How does a protein grip a greasy patch with an acidic rim? This site on an SCP2 domain-containing protein from Alphaproteobacteria is largely helical, with methionine, leucine, phenylalanine and proline beside exposed backbone groups and carboxylates. The binder, a nanobody (VHH), has to cover the nonpolar surface without leaving polar groups stranded.

Target sequence: MTVDQIEAQMKANVLNFVGLGALVKFELGGGSTLFIDGRTTPPTISREGGTPDTTLTISPENLAKLADGKLAPTLAFMTGKLKVSGSMGIALKLANMLED

Starting nanobody: EVQLVESGGGVVQPGGSLRLSCAASGFTFPITLESWVRQAPGKGPEWVSSIPVEEDEPLYADSVKGRFTISRDNSKNTLYLQMNSLRPEDTALYYCARDVNDEDSRYKTYSSQGTLVTVSS

The two are predicted to dock like this:
Amino acid sequence: MTVDQIEAQMKANVLNFVGLGALVKFELGGGSTLFIDGRTTPPTISREGGTPDTTLTISPENLAKLADGKLAPTLAFMTGKLKVSGSMGIALKLANMLED
Amino acid sequence: EVQLVESGGGVVQPGGSLRLSCAASGFTFPITLESWVRQAPGKGPEWVSSIPVEEDEPLYADSVKGRFTISRDNSKNTLYLQMNSLRPEDTALYYCARDVNDEDSRYKTYSSQGTLVTVSS
Repeated sequence: MTVDQIEAQMKANVLNFVGLGALVKFELGGGSTLFIDGRTTPPTISREGGTPDTTLTISPENLAKLADGKLAPTLAFMTGKLKVSGSMGIALKLANMLED
Repeated sequence: EVQLVESGGGVVQPGGSLRLSCAASGFTFPITLESWVRQAPGKGPEWVSSIPVEEDEPLYADSVKGRFTISRDNSKNTLYLQMNSLRPEDTALYYCARDVNDEDSRYKTYSSQGTLVTVSS
């Protein structure tokens, strides 16, 4: 799954992120990034943003598996497939929202 | 209503012990994994321990092996973390997390709000 496809899927499900209350950055490798701005109503998905509250470092393939419910977020974190910088509380909250 | 409610945090001297509890309620889907994660002030988050339901074999980060013990009491639907020989670097906000499979066999993760453990002389 490409970064463009991931972005499109997140935009299609953008209402899942209502209540996030934070700016989250995804670092996807190769300089690719995505932002979920859960501070706005409705939330927004973009390729650029300000200083994030939390940064998630994950490959596009693993992010797609998380969103598809095929990779457990805590297992991804435990095995190093997901790295978290910033707030673990926000990261855990977002993990619940990606599935929904 | 799904809830994970933590207790047992607090202030303890180096070398001391604490037992964290994480009581779960409202879950209707099968558990696949239960975990403890922590974040020290000003630091990145750190995985601490997990217990897979199927394998029932605890896993620990190297930083806590031999000092921390994860366990589950299924009759109380409660996850525990026994923390012994505590060090100042164990000071953190501790979260419990529960992974389940939903009705479509997709992973879902639920987490607590966190409880503060402070190890200070």

All structures and binding outcomes here are computed predictions, not measurements. Numbering runs sequentially along each chain rather than by an antibody scheme. Substitutions are always in the binder, and each variant is built on and compared with the reference, the best design so far.

Q: Binder Arg106 rests on target Gly69, Tyr107 lies along target Gly69 to Ala72, Lys108 forms a salt bridge with target Asp100, and Thr109 touches target Pro73. Does the variant with Arg106Tyr, Tyr107His, Lys108Thr and Thr109Ser enhance predicted binding?

A: No, it reduces predicted binding. No reliable pose emerges. Removing two positive charges near an acidic rim may contribute, but no single substitution can be blamed.

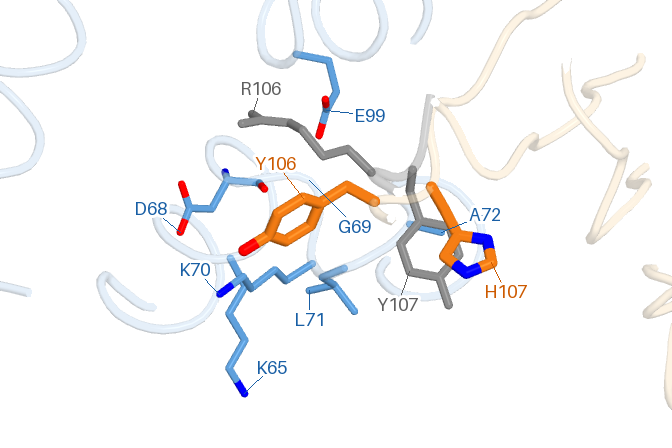
Tyr107His and Arg106Tyr are laid onto the reference pose, with old side chains gray, new ones orange, and target residues, including Asp68 to Ala72, blue. In every panel, a dashed line is a polar contact in that particular model; the discussion ignores those that don't recur across predictions.

Q: Say we engineer Ser50Asp, replacing a serine that grazes target Met78. Gain, loss, or no real change?

A: A predicted loss, with the binder's placement uncertain. A carboxylate is probably costly to strip of water beside a methionine that offers it no partner.

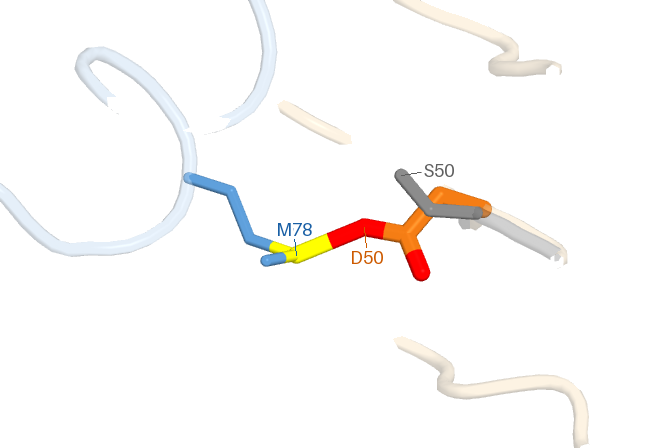
Ser50Asp is shown beside target Met78.

Q: Binder Lys108 pairs with target Asp100. If we introduce Lys108Arg, should we expect improvement?

A: No, expect no meaningful change. Arginine pairs with target Glu99 instead, and binder Tyr95 loses contact with target Leu92. One salt bridge seems about as useful as the other, and lysine stays.

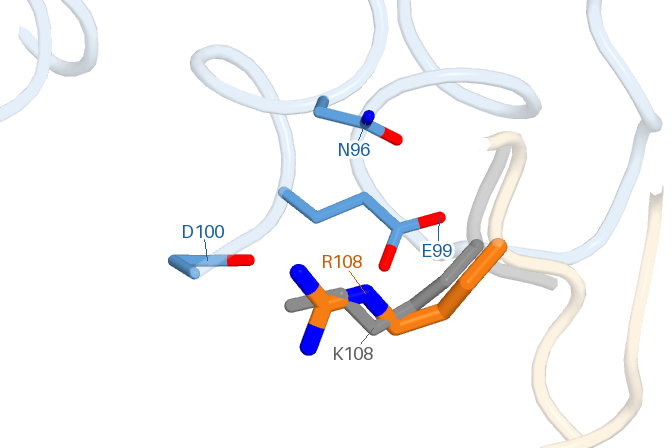
Lys108Arg is shown with target Asn96, Glu99 and Asp100.

Q: Binder Ser35 brushes target Thr74, Leu59 sits against target Met78, and Arg106 and Tyr107 meet the target's Gly69 loop. Does combining Ser35Tyr, Leu59Val, Arg106Asn and Tyr107Ile help or hurt?

A: It hurts predicted binding, and the new contacts cannot be read with confidence. Tyrosine might crowd the interface and valine might fall short of the methionine, but these effects are not separated.

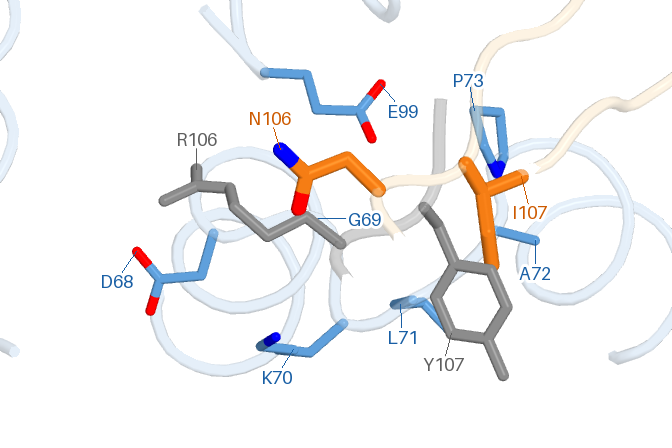
Tyr107Ile and Arg106Asn are shown with target Asp68 to Pro73 and Glu99.

Q: Binder Glu34 has no consistent contact with the target. Does the Glu34Met variant enhance predicted binding?

A: No, predicted binding falls, and the complex has no dependable pose. Contacts do not explain this; the glutamate may matter to the nanobody's own structure.

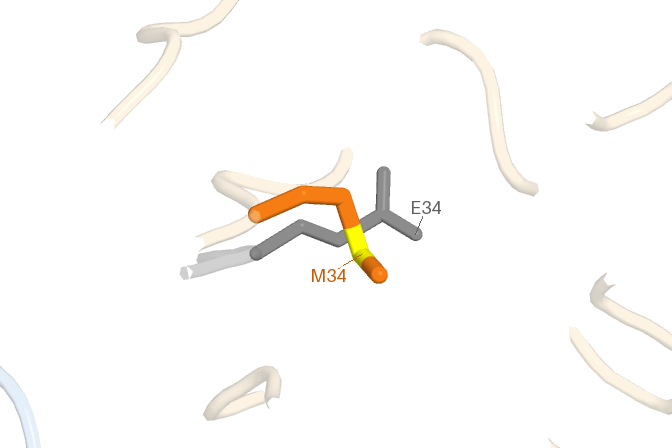
Glu34Met is shown with no target residue close enough to draw.

Q: Binder Tyr107 lies along target Gly69, Lys70, Leu71 and Ala72, with a backbone-to-backbone hydrogen bond to that glycine. Say we engineer Tyr107Ser. Gain, loss, or no real change?

A: No real change is predicted. Serine keeps the hydrogen bond and still touches target Gly69 and Ala72, while binder Asp99 also reaches that alanine. The backbone appears to matter more here than the ring. The starting design remains the reference.

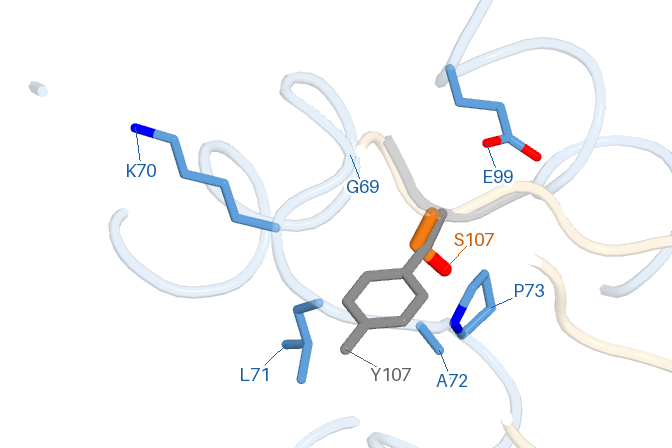
Tyr107Ser is shown with target Gly69 to Pro73 and Glu99.

Q: Binder Leu33 touches target Leu75, Asp99 hydrogen-bonds to target Thr74, and Arg106 and Tyr107 contact the target's Gly69 loop. If we introduce Leu33Phe, Asp99His, Arg106Tyr and Tyr107Ile, should we expect improvement?

A: No, expect a decline. The model cannot place this variant securely. Losing the aspartate's hydrogen bond is one plausible cause among four simultaneous changes.

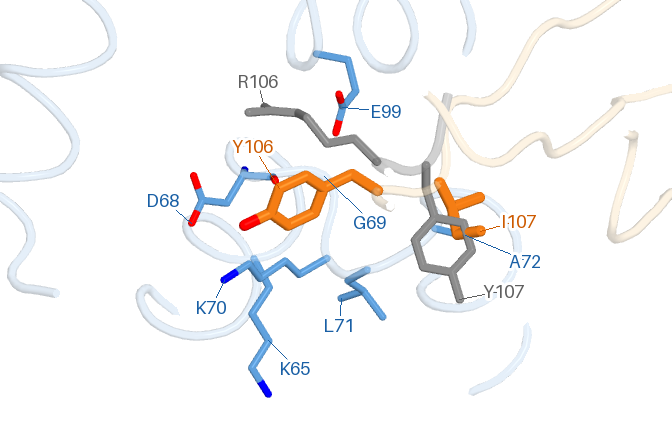
Tyr107Ile and Arg106Tyr are laid onto the reference pose near target Lys65 and Asp68 to Ala72.

Q: Binder Leu33 meets target Leu75, Arg106 and Tyr107 rest on the target's Gly69 loop, and Thr109 meets target Pro73. Does combining Leu33Ser, Arg106Tyr, Tyr107Lys and Thr109Ile help or hurt?

A: It hurts, by prediction. With no trustworthy pose, the cause stays open, and the result says little about any of these side chains alone.

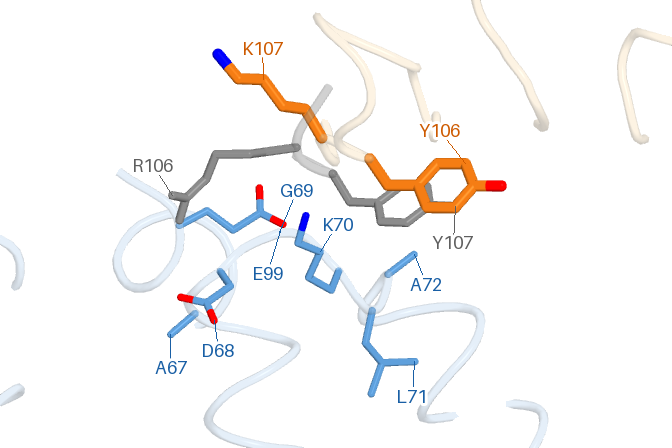
Tyr107Lys and Arg106Tyr are shown with target Ala67 to Ala72 and Glu99.

Q: Binder Thr109 sits against target Pro73. Does the Thr109Val variant enhance predicted binding?

A: Yes, it greatly enhances predicted binding and becomes the reference. Valine keeps the proline contact, and its backbone hydrogen-bonds to target Asn96. Binder Leu33 now reaches target Thr74, binder Asp99 bonds to that threonine's backbone, and binder Lys108 switches from target Asp100 to Glu99. Valine has nearly threonine's shape, with a methyl in place of the hydroxyl, so it probably settles against this nonpolar surface at a lower cost in lost hydration.

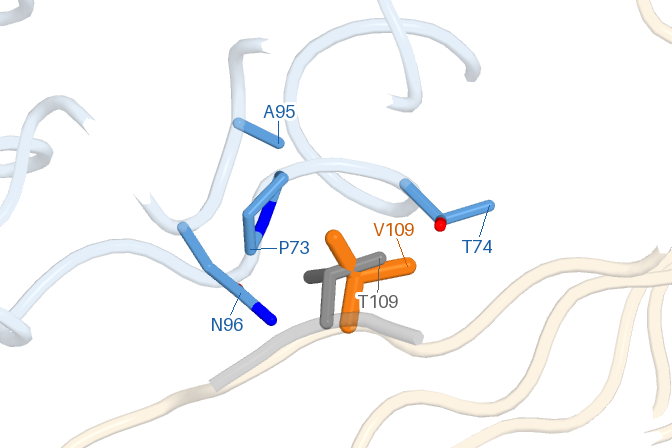
Thr109Val is shown with target Pro73, Thr74, Ala95 and Asn96.

Q: Say we engineer Thr32Val, at a position with no lasting target contact. Gain, loss, or no real change?

A: A predicted gain, and the substitution is carried forward. Valine makes no steady contact either, but binder Asp99 now touches target Ala72 and bonds to the backbone of target Leu75. The benefit is presumably indirect, perhaps through the positioning of neighbouring binder loops.

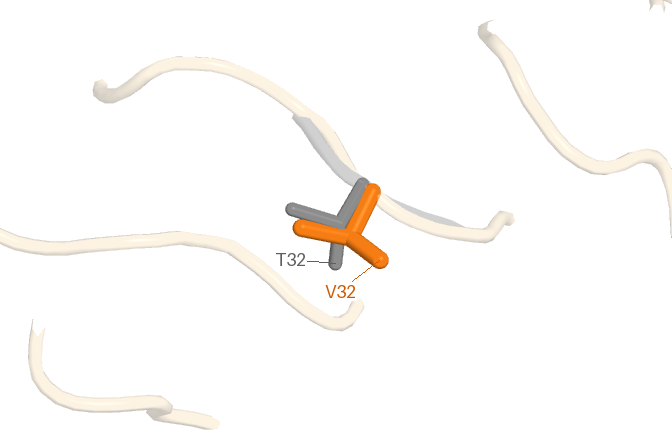
Thr32Val is shown with no target residue within drawing range.

Q: Binder Phe29, Pro52, Pro58 and Glu103 all lack consistent target contacts. If we introduce Phe29Asp, Pro52Leu, Pro58Ile and Glu103Asp, should we expect improvement?

A: Yes, improvement is expected, and all four join the reference. Of these, only Leu52 reaches the target, at Met78. Binder Pro45 gains contact with target Phe77, and binder Val109 with target Leu92, while some contacts with target Met88 and Gly89 disappear. Better coverage of target Met78 is an appealing explanation, but no variant isolates it.

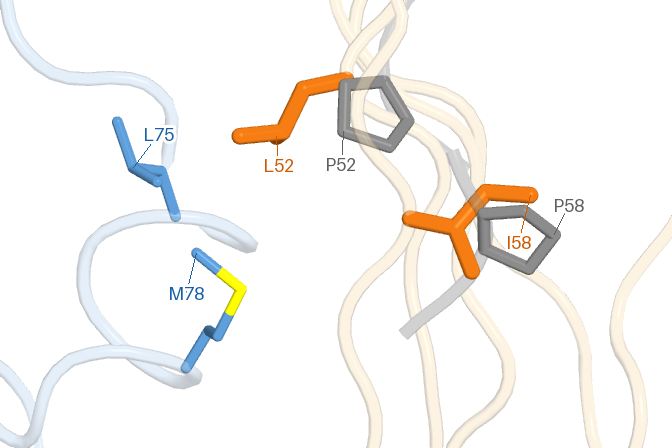
Pro52Leu and Pro58Ile are shown with target Leu75 and Met78.

Q: Binder Leu33 touches target Thr74 and Leu75, Arg106 meets target Gly69 and now pairs with target Asp100, Tyr107 follows the target's Gly69 loop, and Val109 covers target Pro73 and Leu92. Does combining Leu33Val, Arg106Leu, Tyr107Ile and Val109Asn help or hurt?

A: It hurts predicted binding badly, leaving no credible pose. A polar amide facing nonpolar residues and the removal of a salt bridge are both possible causes.

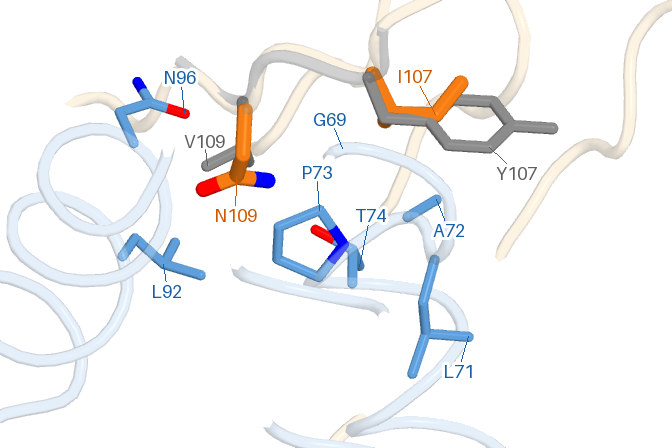
Tyr107Ile and Val109Asn are laid onto the reference pose near target Gly69, Ala72, Pro73, Leu92 and Asn96.

Q: Binder Tyr107 bonds to the backbone of target Gly69 and lies against target Lys70 to Ala72. Does the Tyr107Asp variant enhance predicted binding?

A: No, predicted binding is essentially unaltered, and tyrosine stays. Aspartate preserves the backbone bond, touches target Ala72 and hydrogen-bonds to its backbone, while binder Lys108 loses its packing against target Glu99. As with serine, the ring seems dispensable while the backbone pairing survives.

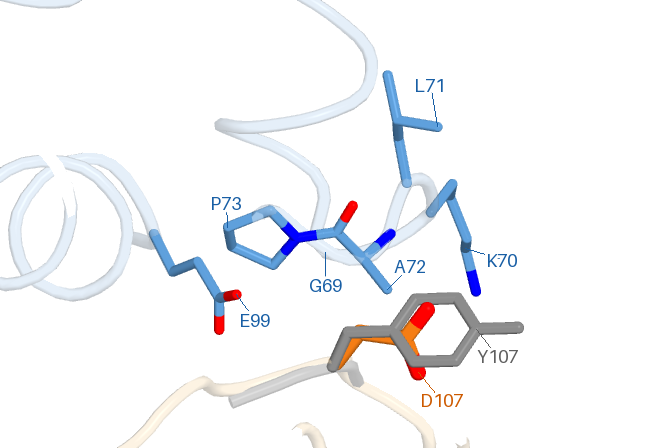
Tyr107Asp is shown with target Gly69 to Pro73 and Glu99.

Q: Binder Ser35 grazes target Thr74, Ser105 skims target Gly69 and Lys70, Tyr107 lines the same loop, and Val109 covers target Pro73 and Leu92. Say we engineer Ser35Lys, Ser105Glu, Tyr107Phe and Val109Ile. Gain, loss, or no real change?

A: A large predicted loss, with no reliable docking arrangement. The lysine may bury a charge, or isoleucine may be too bulky where valine fits, but neither is tested alone.

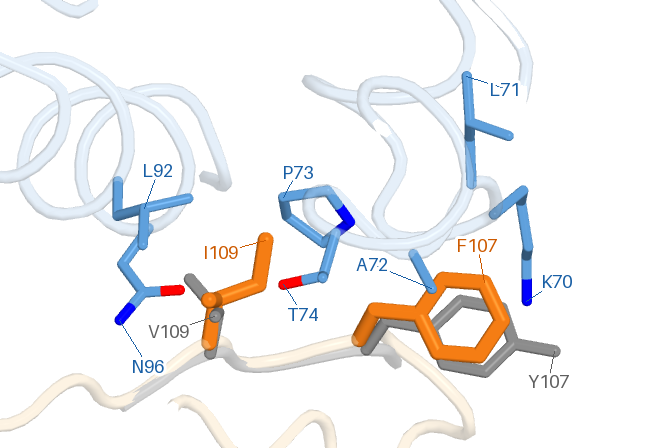
Tyr107Phe and Val109Ile are laid onto the reference pose near target Lys70 to Thr74, Leu92 and Asn96.

Q: Binder Pro30 and Asn101 make no steady target contact, Leu33 touches target Thr74 and Leu75, and Lys108 pairs with target Glu99. If we introduce Pro30Lys, Leu33Ser, Asn101Glu and Lys108Arg, should we expect improvement?

A: No, expect no meaningful change, so the reference stands. Serine still touches target Leu75, while arginine only skims the acidic rim. Binder Asp99 gains a bond to the backbone of target Leu75, and binder Arg106 leaves target Gly69. The lost salt bridge may be worth little, or the changes may offset one another.

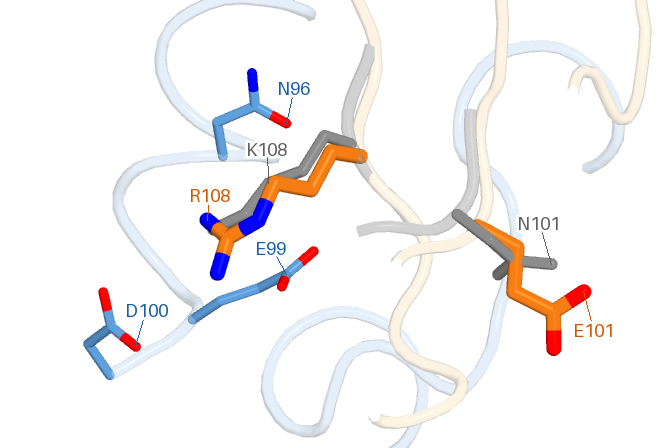
Lys108Arg and Asn101Glu are shown with target Asn96, Glu99 and Asp100.

Q: Binder Val109 covers target Pro73 and Leu92, and its backbone bonds to target Asn96. Does Val109Thr help or hurt?

A: It hurts predicted binding greatly. Threonine keeps the target Pro73 and Asn96 contacts and adds hydrogen bonds to target Glu99, but leaves target Leu92. Binder Leu33 and Asp99 lose contacts with target Thr74, although contacts with target Met88 and Gly89 return. The extra hydrogen bonds apparently cannot replace valine's nonpolar fit and the seating that accompanies it.

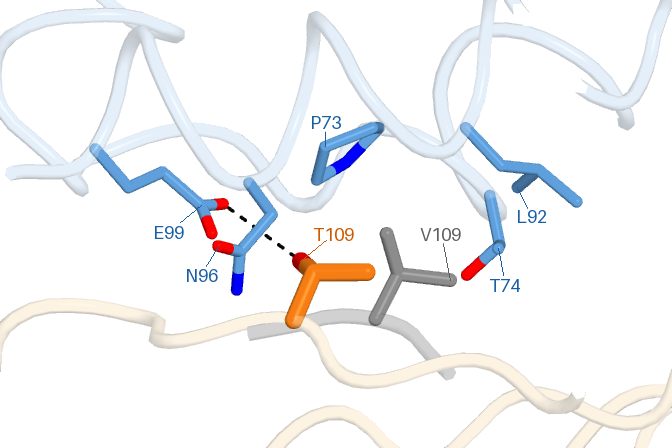
Val109Thr is shown with target Pro73, Thr74, Leu92, Asn96 and Glu99.

The best design overall carries Phe29Asp, Thr32Val, Pro52Leu, Pro58Ile, Glu103Asp and Thr109Val. It has a confidently modelled interface and is predicted to bind far better than the start.

Final nanobody: EVQLVESGGGVVQPGGSLRLSCAASGFTDPIVLESWVRQAPGKGPEWVSSILVEEDEILYADSVKGRFTISRDNSKNTLYLQMNSLRPEDTALYYCARDVNDDDSRYKVYSSQGTLVTVSS

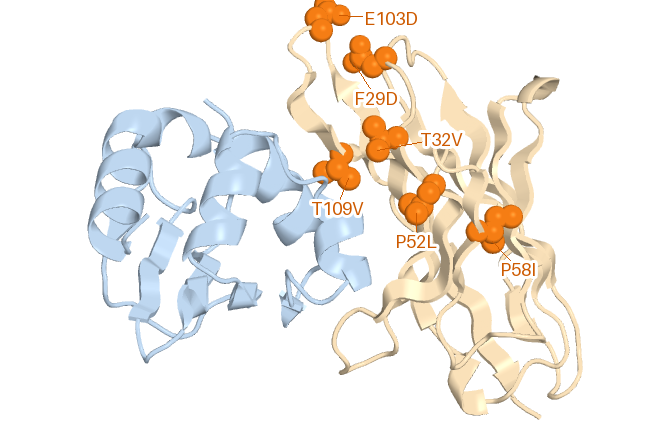
The whole final complex is shown with the target pale blue, the binder pale orange, and side chains that differ from the start as orange spheres.

For this target, the predictions favor nonpolar coverage held in place by hydrogen bonds. The clearest preference is valine at binder position 109, against target Pro73 and Leu92. Binder Val37, Pro45, Trp47, Leu52, Leu59 and Tyr95 supply hydrophobic surface for target Phe77, Met78, Val84 and Met88, though none is varied alone, and valine at binder position 32 seems to help indirectly. Binder Asp99 provides a hydrogen-bond acceptor for target Thr74, and binder Gln39 bonds to the backbone of target Gly86. Binder position 107 pairs its backbone with target Gly69 and accepts tyrosine, serine or aspartate. Basic residues at binder positions 106 and 108 complement the acidic rim, although the salt bridge from 108 appears negotiable.

The predictions disfavor threonine at binder position 109, aspartate at 50 beside the target's Met78, and methionine in place of binder Glu34. They also suggest caution about enlarging binder Ser35 or replacing binder Arg106: every such variant fares worse, though always with other substitutions alongside.